Researcher: The target is the putative catalytic core domain of a MazG NTP pyrophosphohydrolase from Burkholderiaceae, and the binder is a nanobody, numbered sequentially along its chain.

Target: MMTLSQYFLVKIAEEAAEVAQIALKAAHFGLSEVQPGRDESNAQRIYAEMNDLLAMVYELGNVANGEFDFIEDDSAQVNKMEKVASYLGYSQSLGLVATPSTDASGADKRNGNV

Starting nanobody: QVQLQESGGGLVQAGGSLRLSCAASGSDFTIYLDGWYRQAPGKEREFVAAIIRGGKLYYADSVKGRFTISRDNAKNTVYLQMNSLKPEDTAVYYCAVIVYSGLWSLYWGQGTQVTVSS

In silico complex, binder last:
Amino acid sequence: MMTLSQYFLVKIAEEAAEVAQIALKAAHFGLSEVQPGRDESNAQRIYAEMNDLLAMVYELGNVANGEFDFIEDDSAQVNKMEKVASYLGYSQSLGLVATPSTDASGADKRNGNV
Amino acid sequence: QVQLQESGGGLVQAGGSLRLSCAASGSDFTIYLDGWYRQAPGKEREFVAAIIRGGKLYYADSVKGRFTISRDNAKNTVYLQMNSLKPEDTAVYYCAVIVYSGLWSLYWGQGTQVTVSS
């Protein structure tokens, strides 16, 4: 018999896997792609799965009796962005990720970026 | 190459306000994150506030509700409005940017002193 905390830990794992799956689909097919049989774009599916994941994180907090209290940490998020920017710069220097001027479409000619 | 110029520091009494500016200049760059950090004497540099290209704002807990970050894209300038200043806000404030200008890089300004007297 699993505890309520174990139940919501399983739900968190399930929702995280859904986020990972749809992120990979969006990387392969594009954020604006709508798969046959669906109403929403891959971007919209990511929005939905992120909200589902966060809901399960908060439900764990509701049942964990003080052992778990997730609050967003702005400095941790910015630190991650800085770290990823370093790795992105390295990957681009190896020719593995497009630069703004070499983005896959080649279509955006405004300001040399976006 | 990107150059950063901070301004707006100075001496202010507790409860007062200051507005910091950081202007970015150079050729062929795109800013993806603008941030403010601070370092008090004898302490590690700490995060204060940031704004990413998409507009999301980030604040250290110690400054939430008192500091506001904003950005003027036409001038490539980020601002930090600091209200209800406390002596513990005394530090050198650095602007930092994550940019692309050939490679993704983190650039730092030279810093501007903020001193809050009681």
């Amino acid at each position: 018999m699993m505890t309520l905390s174990q139940y919501f830990l399983v739900k968190i794992a399930e929702e995280a896997a859904e986020v990972a799956q749809i992120a990979l689909k969006a990387a392969h097919f594009g954020l604006s792609e709508v798969q046959p049989g669906r109403d929403e774009s891959n971007a919209q599916r990511i929005y939905a799965e992120m909200n589902d994941l966060l809901a399960m994180v908060y439900e764990l907090g509701n049942v964990a009796n003080g052992e778990f209290d997730f609050i967003e940490d702005d400095s941790a998020q910015v630190n991650k962005m800085e770290k990823v920017a370093s790795y992105l710069g390295y990957s681009q220097s190896l020719g593995l990720v497009a630069t703004p001027s070499t983005d896959a479409s080649g279509a955006d000619k405004r300001n040399g970026n976006v | 190459q990107v150059q950063l110029q901070e301004s707006g520091g100075g001496l202010v009494q507790a409860g007062g306000s200051l507005r910091l500016s950081c202007a970015a200049s150079g050729s062929d760059f795109t800013i993806y994150l603008d941030g403010w950090y601070r370092q008090a004497p004898g302490k590690e540099r700490e995060f204060v506030a940031a704004i990413i290209r998409g507009g999301k704002l980030y604040y250290a807990d110690s400054v939430k509700g008192r500091f506001t970050i904003s950005r003027d894209n036409a001038k490539n300038t980020v601002y930090l409005q600091m209200n209800s200043l406390k002596p513990e806000d005394t530090a050198v404030y650095y602007c930092a940017v994550i940019v692309y200008s050939g490679l993704w890089s983190l650039y730092w300004g030279q810093g501007t002193q903020v001193t809050v007297s009681s």

How does the starting design sit?

Modeller: All the structures and effects here come from prediction, so real binding may differ. The nanobody lies along a helical stretch of the target, from Asp74 to Ser93. Its framework Phe47 rests against the target's Asp74, Ser75 and Val78, and framework Tyr37 hydrogen bonds to Glu82. In CDR2, Tyr58 covers the target's Asp74, Gln77, Val78 and Met81, while the backbone of Tyr59 hydrogen bonds to Asp74. The binder's Leu33 and Ile52 also meet Met81.

CDR3 takes the other end. Its Ile98 lies against the target's Glu82 and Ala85, Tyr100 against Thr99 and Pro100, and Leu103 against Ser93. Its Trp104 contacts Leu88 and Gln92, with a hydrogen bond to the latter.

Researcher: What does Trp104→Tyr do in CDR3?

Modeller: Predicted affinity stays about the same. Tryptophan lies against the target's Leu88 and Gln92. In a shifted pose, tyrosine keeps the Leu88 contact and hydrogen bonds to Gln92 through its own backbone, so a smaller aromatic ring seems sufficient to cover the leucine. The starting design remains the baseline.

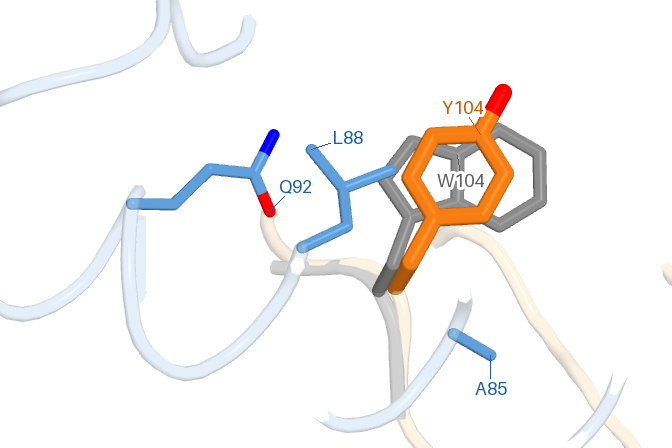
Trp104→Tyr near the target's Ala85, Leu88 and Gln92, with the old binder laid onto the new pose, the old side chain gray, the new one orange and target residues blue. The close-ups each come from a single predicted structure, whose polar contacts are dashed; the text follows the consensus of the predictions, so the two can differ.

Researcher: And Tyr100→Phe, in the same loop?

Modeller: This mutant shows no real change in predicted affinity. Removing the hydroxyl leaves the ring against the target's Pro100, although the contact with Thr99 goes. The hydroxyl apparently adds little, and the baseline keeps tyrosine.

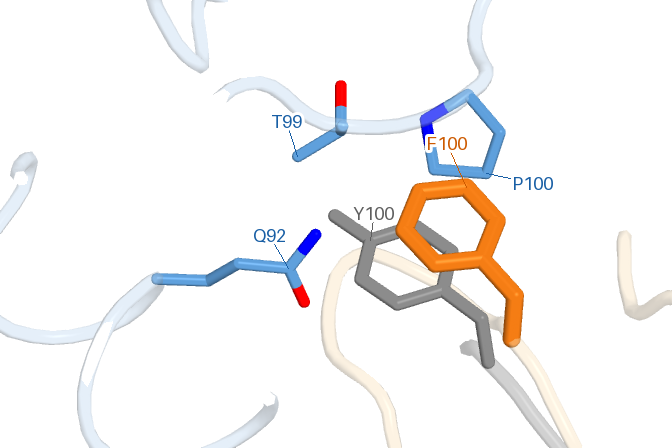
Tyr100→Phe with the target's Gln92, Thr99 and Pro100.

Researcher: What about Thr30→Met + Arg53→Met + Tyr58→Asp, across CDR1 and CDR2?

Modeller: Predicted affinity decreases, and the mutant has no reliable pose. Neither Thr30 nor Arg53 has a stable target contact in the baseline, whereas Tyr58 spreads across the helix. Aspartate would remove that cover and bring a negative charge near the target's Asp74. That makes it the likeliest cause, but the changes come together and cannot be separated. None is kept.

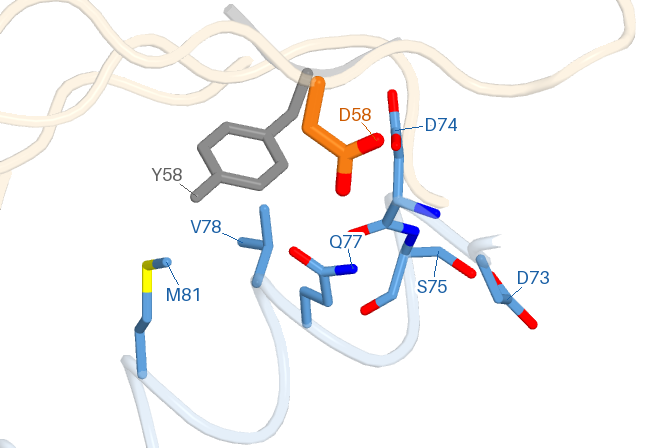
Tyr58→Asp, with the mutant laid onto the earlier design's pose, beside the target's Asp73, Asp74, Ser75, Gln77, Val78 and Met81.

Researcher: How does Arg53→Gly fare by itself?

Modeller: It leaves predicted affinity essentially unchanged. Neither arginine nor glycine holds a lasting contact with the target, which fits a side chain that contributes little in this pose. The baseline stands.

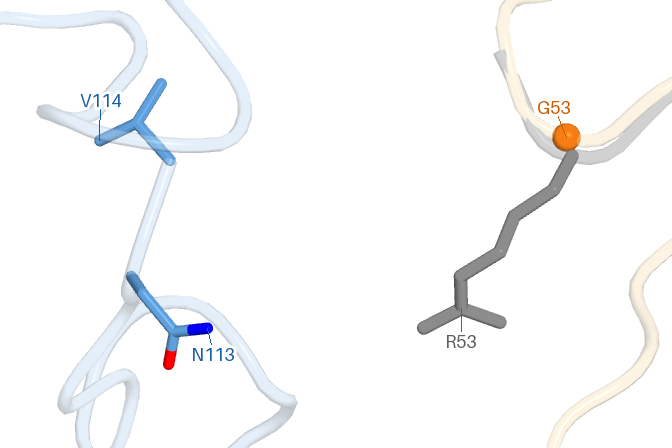
Arg53→Gly with the target's Asn113 and Val114.

Researcher: What happens with Tyr59→Lys in CDR2?

Modeller: Predicted affinity decreases, and the nanobody can no longer be placed with confidence. Tyr59 bonds to the target's Asp74 through its backbone, which lysine could also do, so the contacts don't explain the loss. Perhaps the ring helps hold this part of the nanobody in shape. Tyrosine stays.

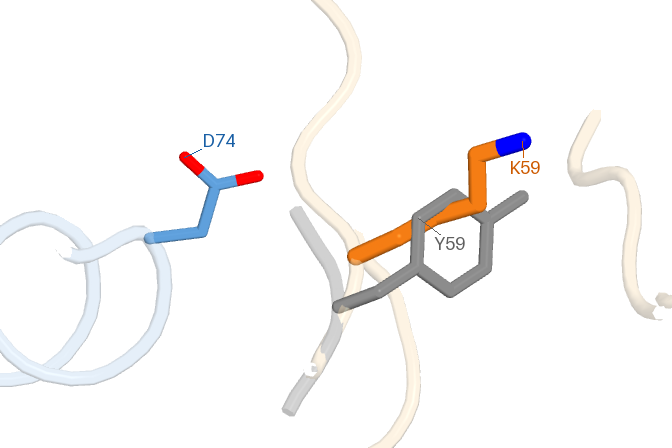
Tyr59→Lys with the target's Asp74.

Researcher: And the combination Tyr32→Arg + Leu57→Pro + Tyr59→Lys?

Modeller: Again predicted affinity decreases, with no dependable pose. In the baseline, Tyr32 in CDR1 only grazes the target's Pro100, and Leu57 in CDR2 only grazes Asp74. Proline could distort the backbone near binder residues 58 and 59, but Tyr59→Lys is unfavorable on its own, so the other changes cannot be judged. The mutant is set aside.

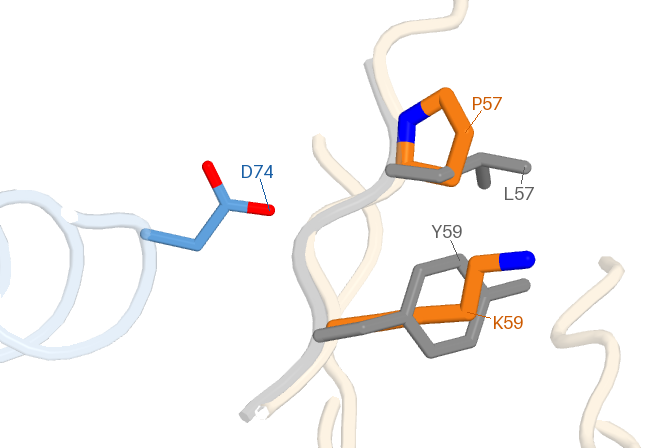
Tyr59→Lys and Leu57→Pro with the target's Asp74.

Researcher: What does Ile52→Thr do in CDR2?

Modeller: Predicted affinity increases. Isoleucine sits against the target's Met81, while the smaller, more polar threonine hardly reaches it. The pose shifts, however, and CDR3 gains contacts: Trp104 meets the target's Pro100 and Leu106 meets Glu82. Less bulk at position 52 may let the nanobody settle more favorably along the helix. This mutant becomes the baseline.

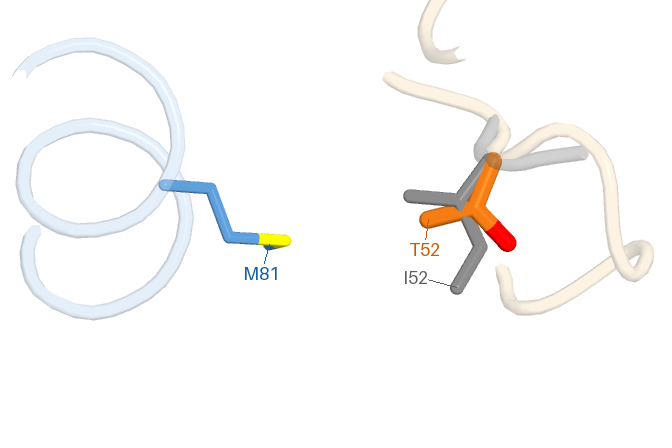
Ile52→Thr beside the target's Met81, with the old binder laid onto the new pose.

Researcher: On that baseline, what about Tyr100→Gln?

Modeller: The change increases predicted affinity. Tyrosine here lies against the target's Thr99, Pro100 and Thr102. Glutamine retains Pro100 and adds a hydrogen bond to Gln92. Its flexible amide can both donate and accept such bonds, which may suit this spot better than the ring of tyrosine or phenylalanine.

The pose moves too. The binder's Trp104 trades the target's Pro100 for Ala85, and Phe29 in CDR1 reaches Lys109, so the new bond may not be the whole reason. Gln100 joins Thr52 in the baseline.

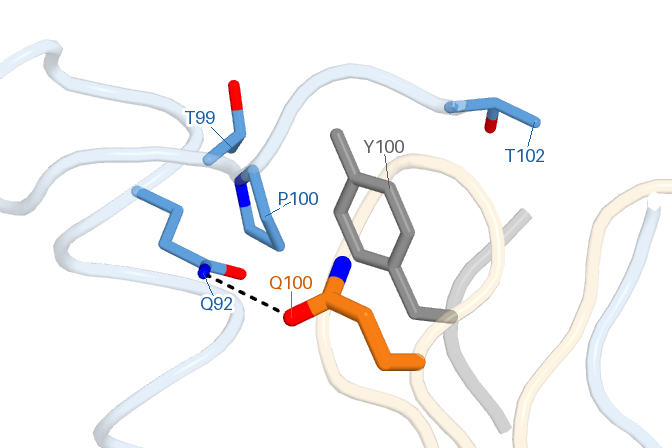
Tyr100→Gln with the target's Gln92, Thr99, Pro100 and Thr102.

Researcher: How does Tyr58→Ile compare?

Modeller: Predicted affinity decreases sharply, and no trustworthy pose emerges. Tyrosine spans the target's Asp74, Gln77, Val78 and Met81. Isoleucine is hydrophobic, but it is shorter and branches right next to the backbone, so its shape may fit this patch poorly. The baseline keeps Tyr58.

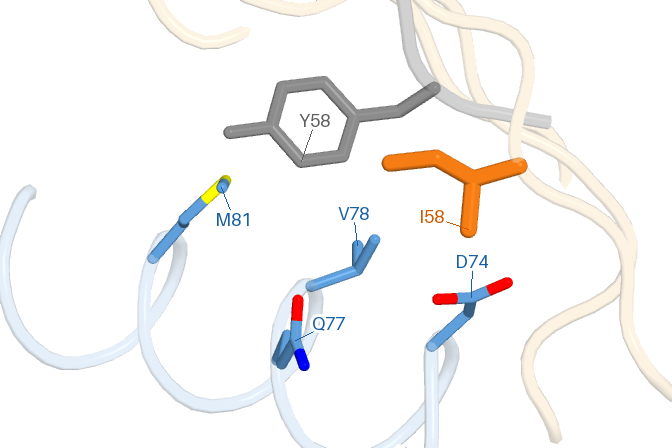
Tyr58→Ile with the target's Asp74, Gln77, Val78 and Met81.

Researcher: And next door, Leu57→Ile?

Modeller: Predicted affinity holds about level. Both side chains merely brush the target's Asp74, so moving the branch probably has little to disturb. The change is not carried forward.

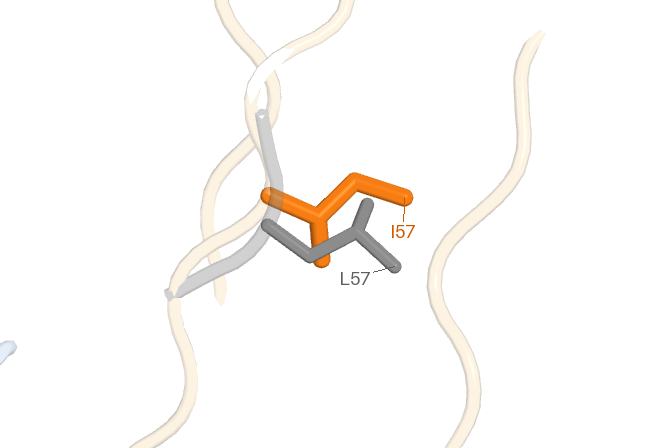
Leu57→Ile, with no target residue close enough to be drawn.

Researcher: Back in CDR3, what does Leu103→Val do?

Modeller: It makes little difference to predicted affinity. Leucine now rests on the target's Gln92 and Ser93, and the shorter valine rests on Gly89 and Gln92. One small area of contact seems to substitute for another, and the baseline retains leucine.

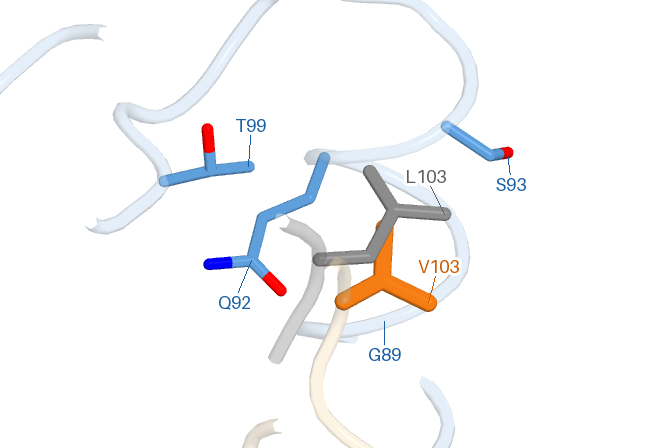
Leu103→Val with the target's Gly89, Gln92, Ser93 and Thr99.

Researcher: What about Tyr58→Lys?

Modeller: There is a large decrease in predicted affinity, and the pose becomes uncertain. Lysine might in principle pair with the target's Asp74, but the tyrosine it replaces also covers Val78 and Met81. A thin, flexible, charged side chain is probably a poor partner for those nonpolar residues. The baseline is unchanged.

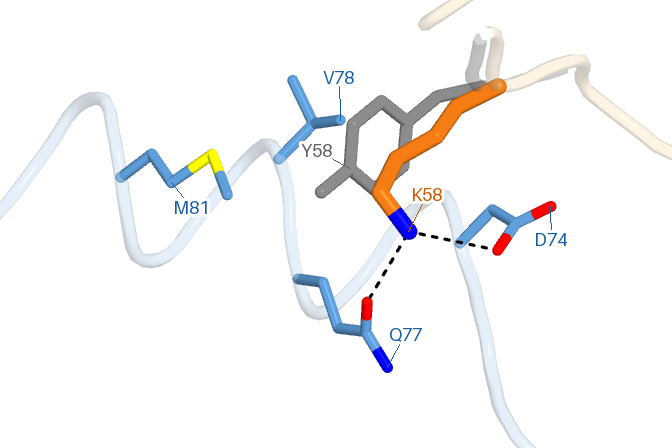
Tyr58→Lys with the target's Asp74, Gln77, Val78 and Met81.

Researcher: How does Asp34→Leu in CDR1 turn out?

Modeller: Predicted affinity is much as before. In the baseline, Asp34 forms a salt bridge with Arg110, near the target's C-terminus. Leucine makes no persistent contact, the pose shifts, and the binder's Phe29 leaves Lys109. Since these losses cost so little, the target's tail appears to offer only weak support. Asp34 stays.

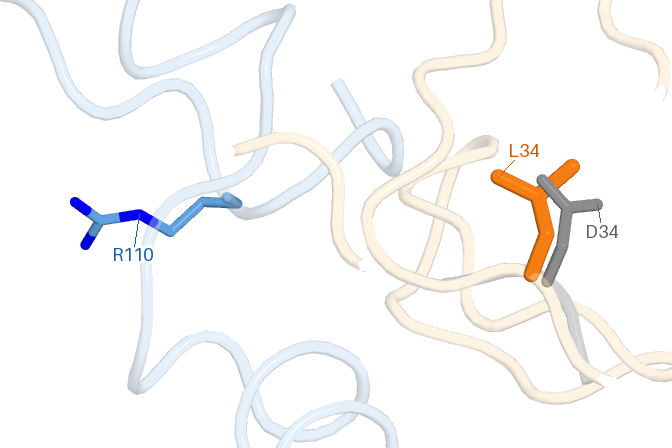
Asp34→Leu with the target's Arg110.

Researcher: What comes of Arg53→Lys + Gly102→Glu + Leu103→Tyr?

Modeller: Together they increase predicted affinity. Where leucine contacts the target's Gln92 and Ser93, Tyr103 extends over Gly89 and Thr99 as well. Glycine has no side chain, so the helix surface there can accommodate a flat ring. The binder's Glu102 only skims Gln92 and Thr99, as Gly102 does, and also brushes Pro100.

Lys53 gives up a hydrogen bond that Arg53 makes to the backbone of the target's Lys109 in the baseline, and Phe29 loses Lys109 as the pose shifts. The broader contact of Tyr103 is a plausible source of the gain, but no mutant isolates it. All three changes enter the baseline.

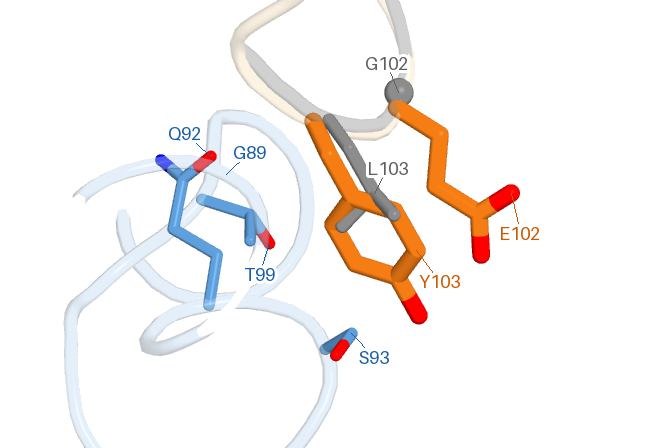
Leu103→Tyr and Gly102→Glu with the target's Gly89, Gln92, Ser93 and Thr99.

Researcher: With those in place, what does Tyr58→Leu do?

Modeller: Predicted affinity barely moves. In a shifted pose, leucine keeps the target's Asp74 and Val78 but lets go of Gln77 and Met81. An aromatic ring is therefore not essential here. Leucine branches farther from the backbone than isoleucine and may fit better, although the baseline also differs between those mutants and could be more forgiving now. Tyr58 is retained.

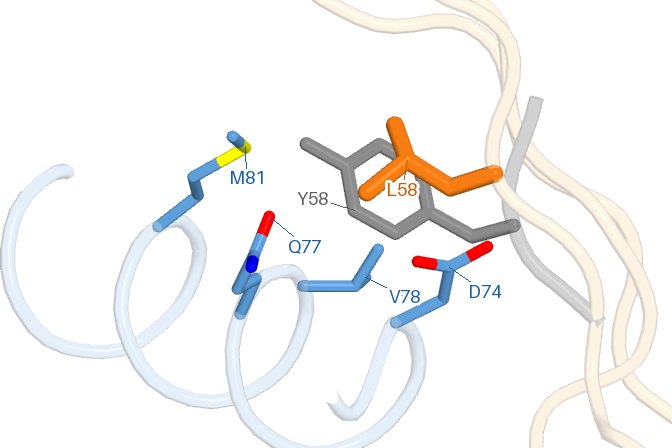
Tyr58→Leu with the target's Asp74, Gln77, Val78 and Met81.

Researcher: And Leu33→Ile + Tyr58→Ile + Tyr103→His?

Modeller: Predicted affinity decreases steeply, leaving no convincing pose. Leu33 in CDR1 has only a glancing contact with the target's Met81 in the baseline, but the tyrosines cover broad patches, one around Val78 and the other around Gly89 and Gln92. Tyr58→Ile alone is very unfavorable on an earlier baseline and may suffice to explain this, so the smaller, more polar His103 and the Ile33 cannot be judged separately. None is adopted.

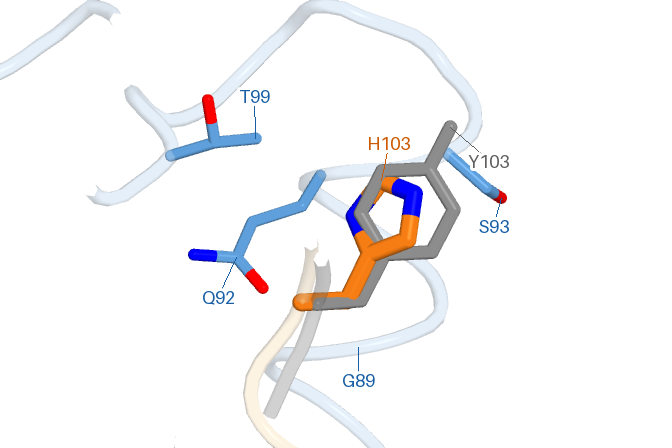
Tyr103→His with the target's Gly89, Gln92, Ser93 and Thr99.

Researcher: Which design comes out best overall?

Modeller: The one carrying Ile52→Thr + Arg53→Lys + Tyr100→Gln + Gly102→Glu + Leu103→Tyr. Its predicted affinity is far higher than the starting design's, and its interface is modelled with confidence.

Final nanobody: QVQLQESGGGLVQAGGSLRLSCAASGSDFTIYLDGWYRQAPGKEREFVAAITKGGKLYYADSVKGRFTISRDNAKNTVYLQMNSLKPEDTAVYYCAVIVQSEYWSLYWGQGTQVTVSS

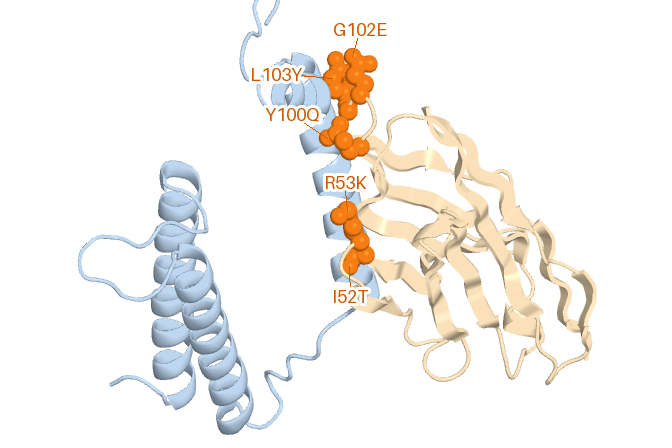
The whole final complex, with the target pale blue, the binder pale orange and the side chains that differ from the start as orange spheres.

Researcher: So what does this target want from a binder?

Modeller: The predictions favor covering the target's helical face from Asp74 to Ser93. At the Asp74 end, that means the binder's Phe47 and Tyr58 over Val78, with Tyr59 supplying a backbone hydrogen bond. Leucine can stand in at 58, and the smaller threonine is preferred to isoleucine at 52. In the middle, the binder's Tyr37 bonds to Glu82 while Ile98 and Leu106 lie against it, though these positions and Phe47 are not varied.

Around the target's Leu88 and Gln92, the predictions favor a hydrogen-bonding glutamine at binder position 100 and an aromatic residue at 104, where tryptophan and tyrosine both serve. A broad tyrosine at 103 belongs to the best combination, alongside Lys53 and Glu102. They argue against isoleucine or lysine at 58, probably aspartate there too, and lysine at 59. Contacts with the target's Lys109 and Arg110 appear dispensable.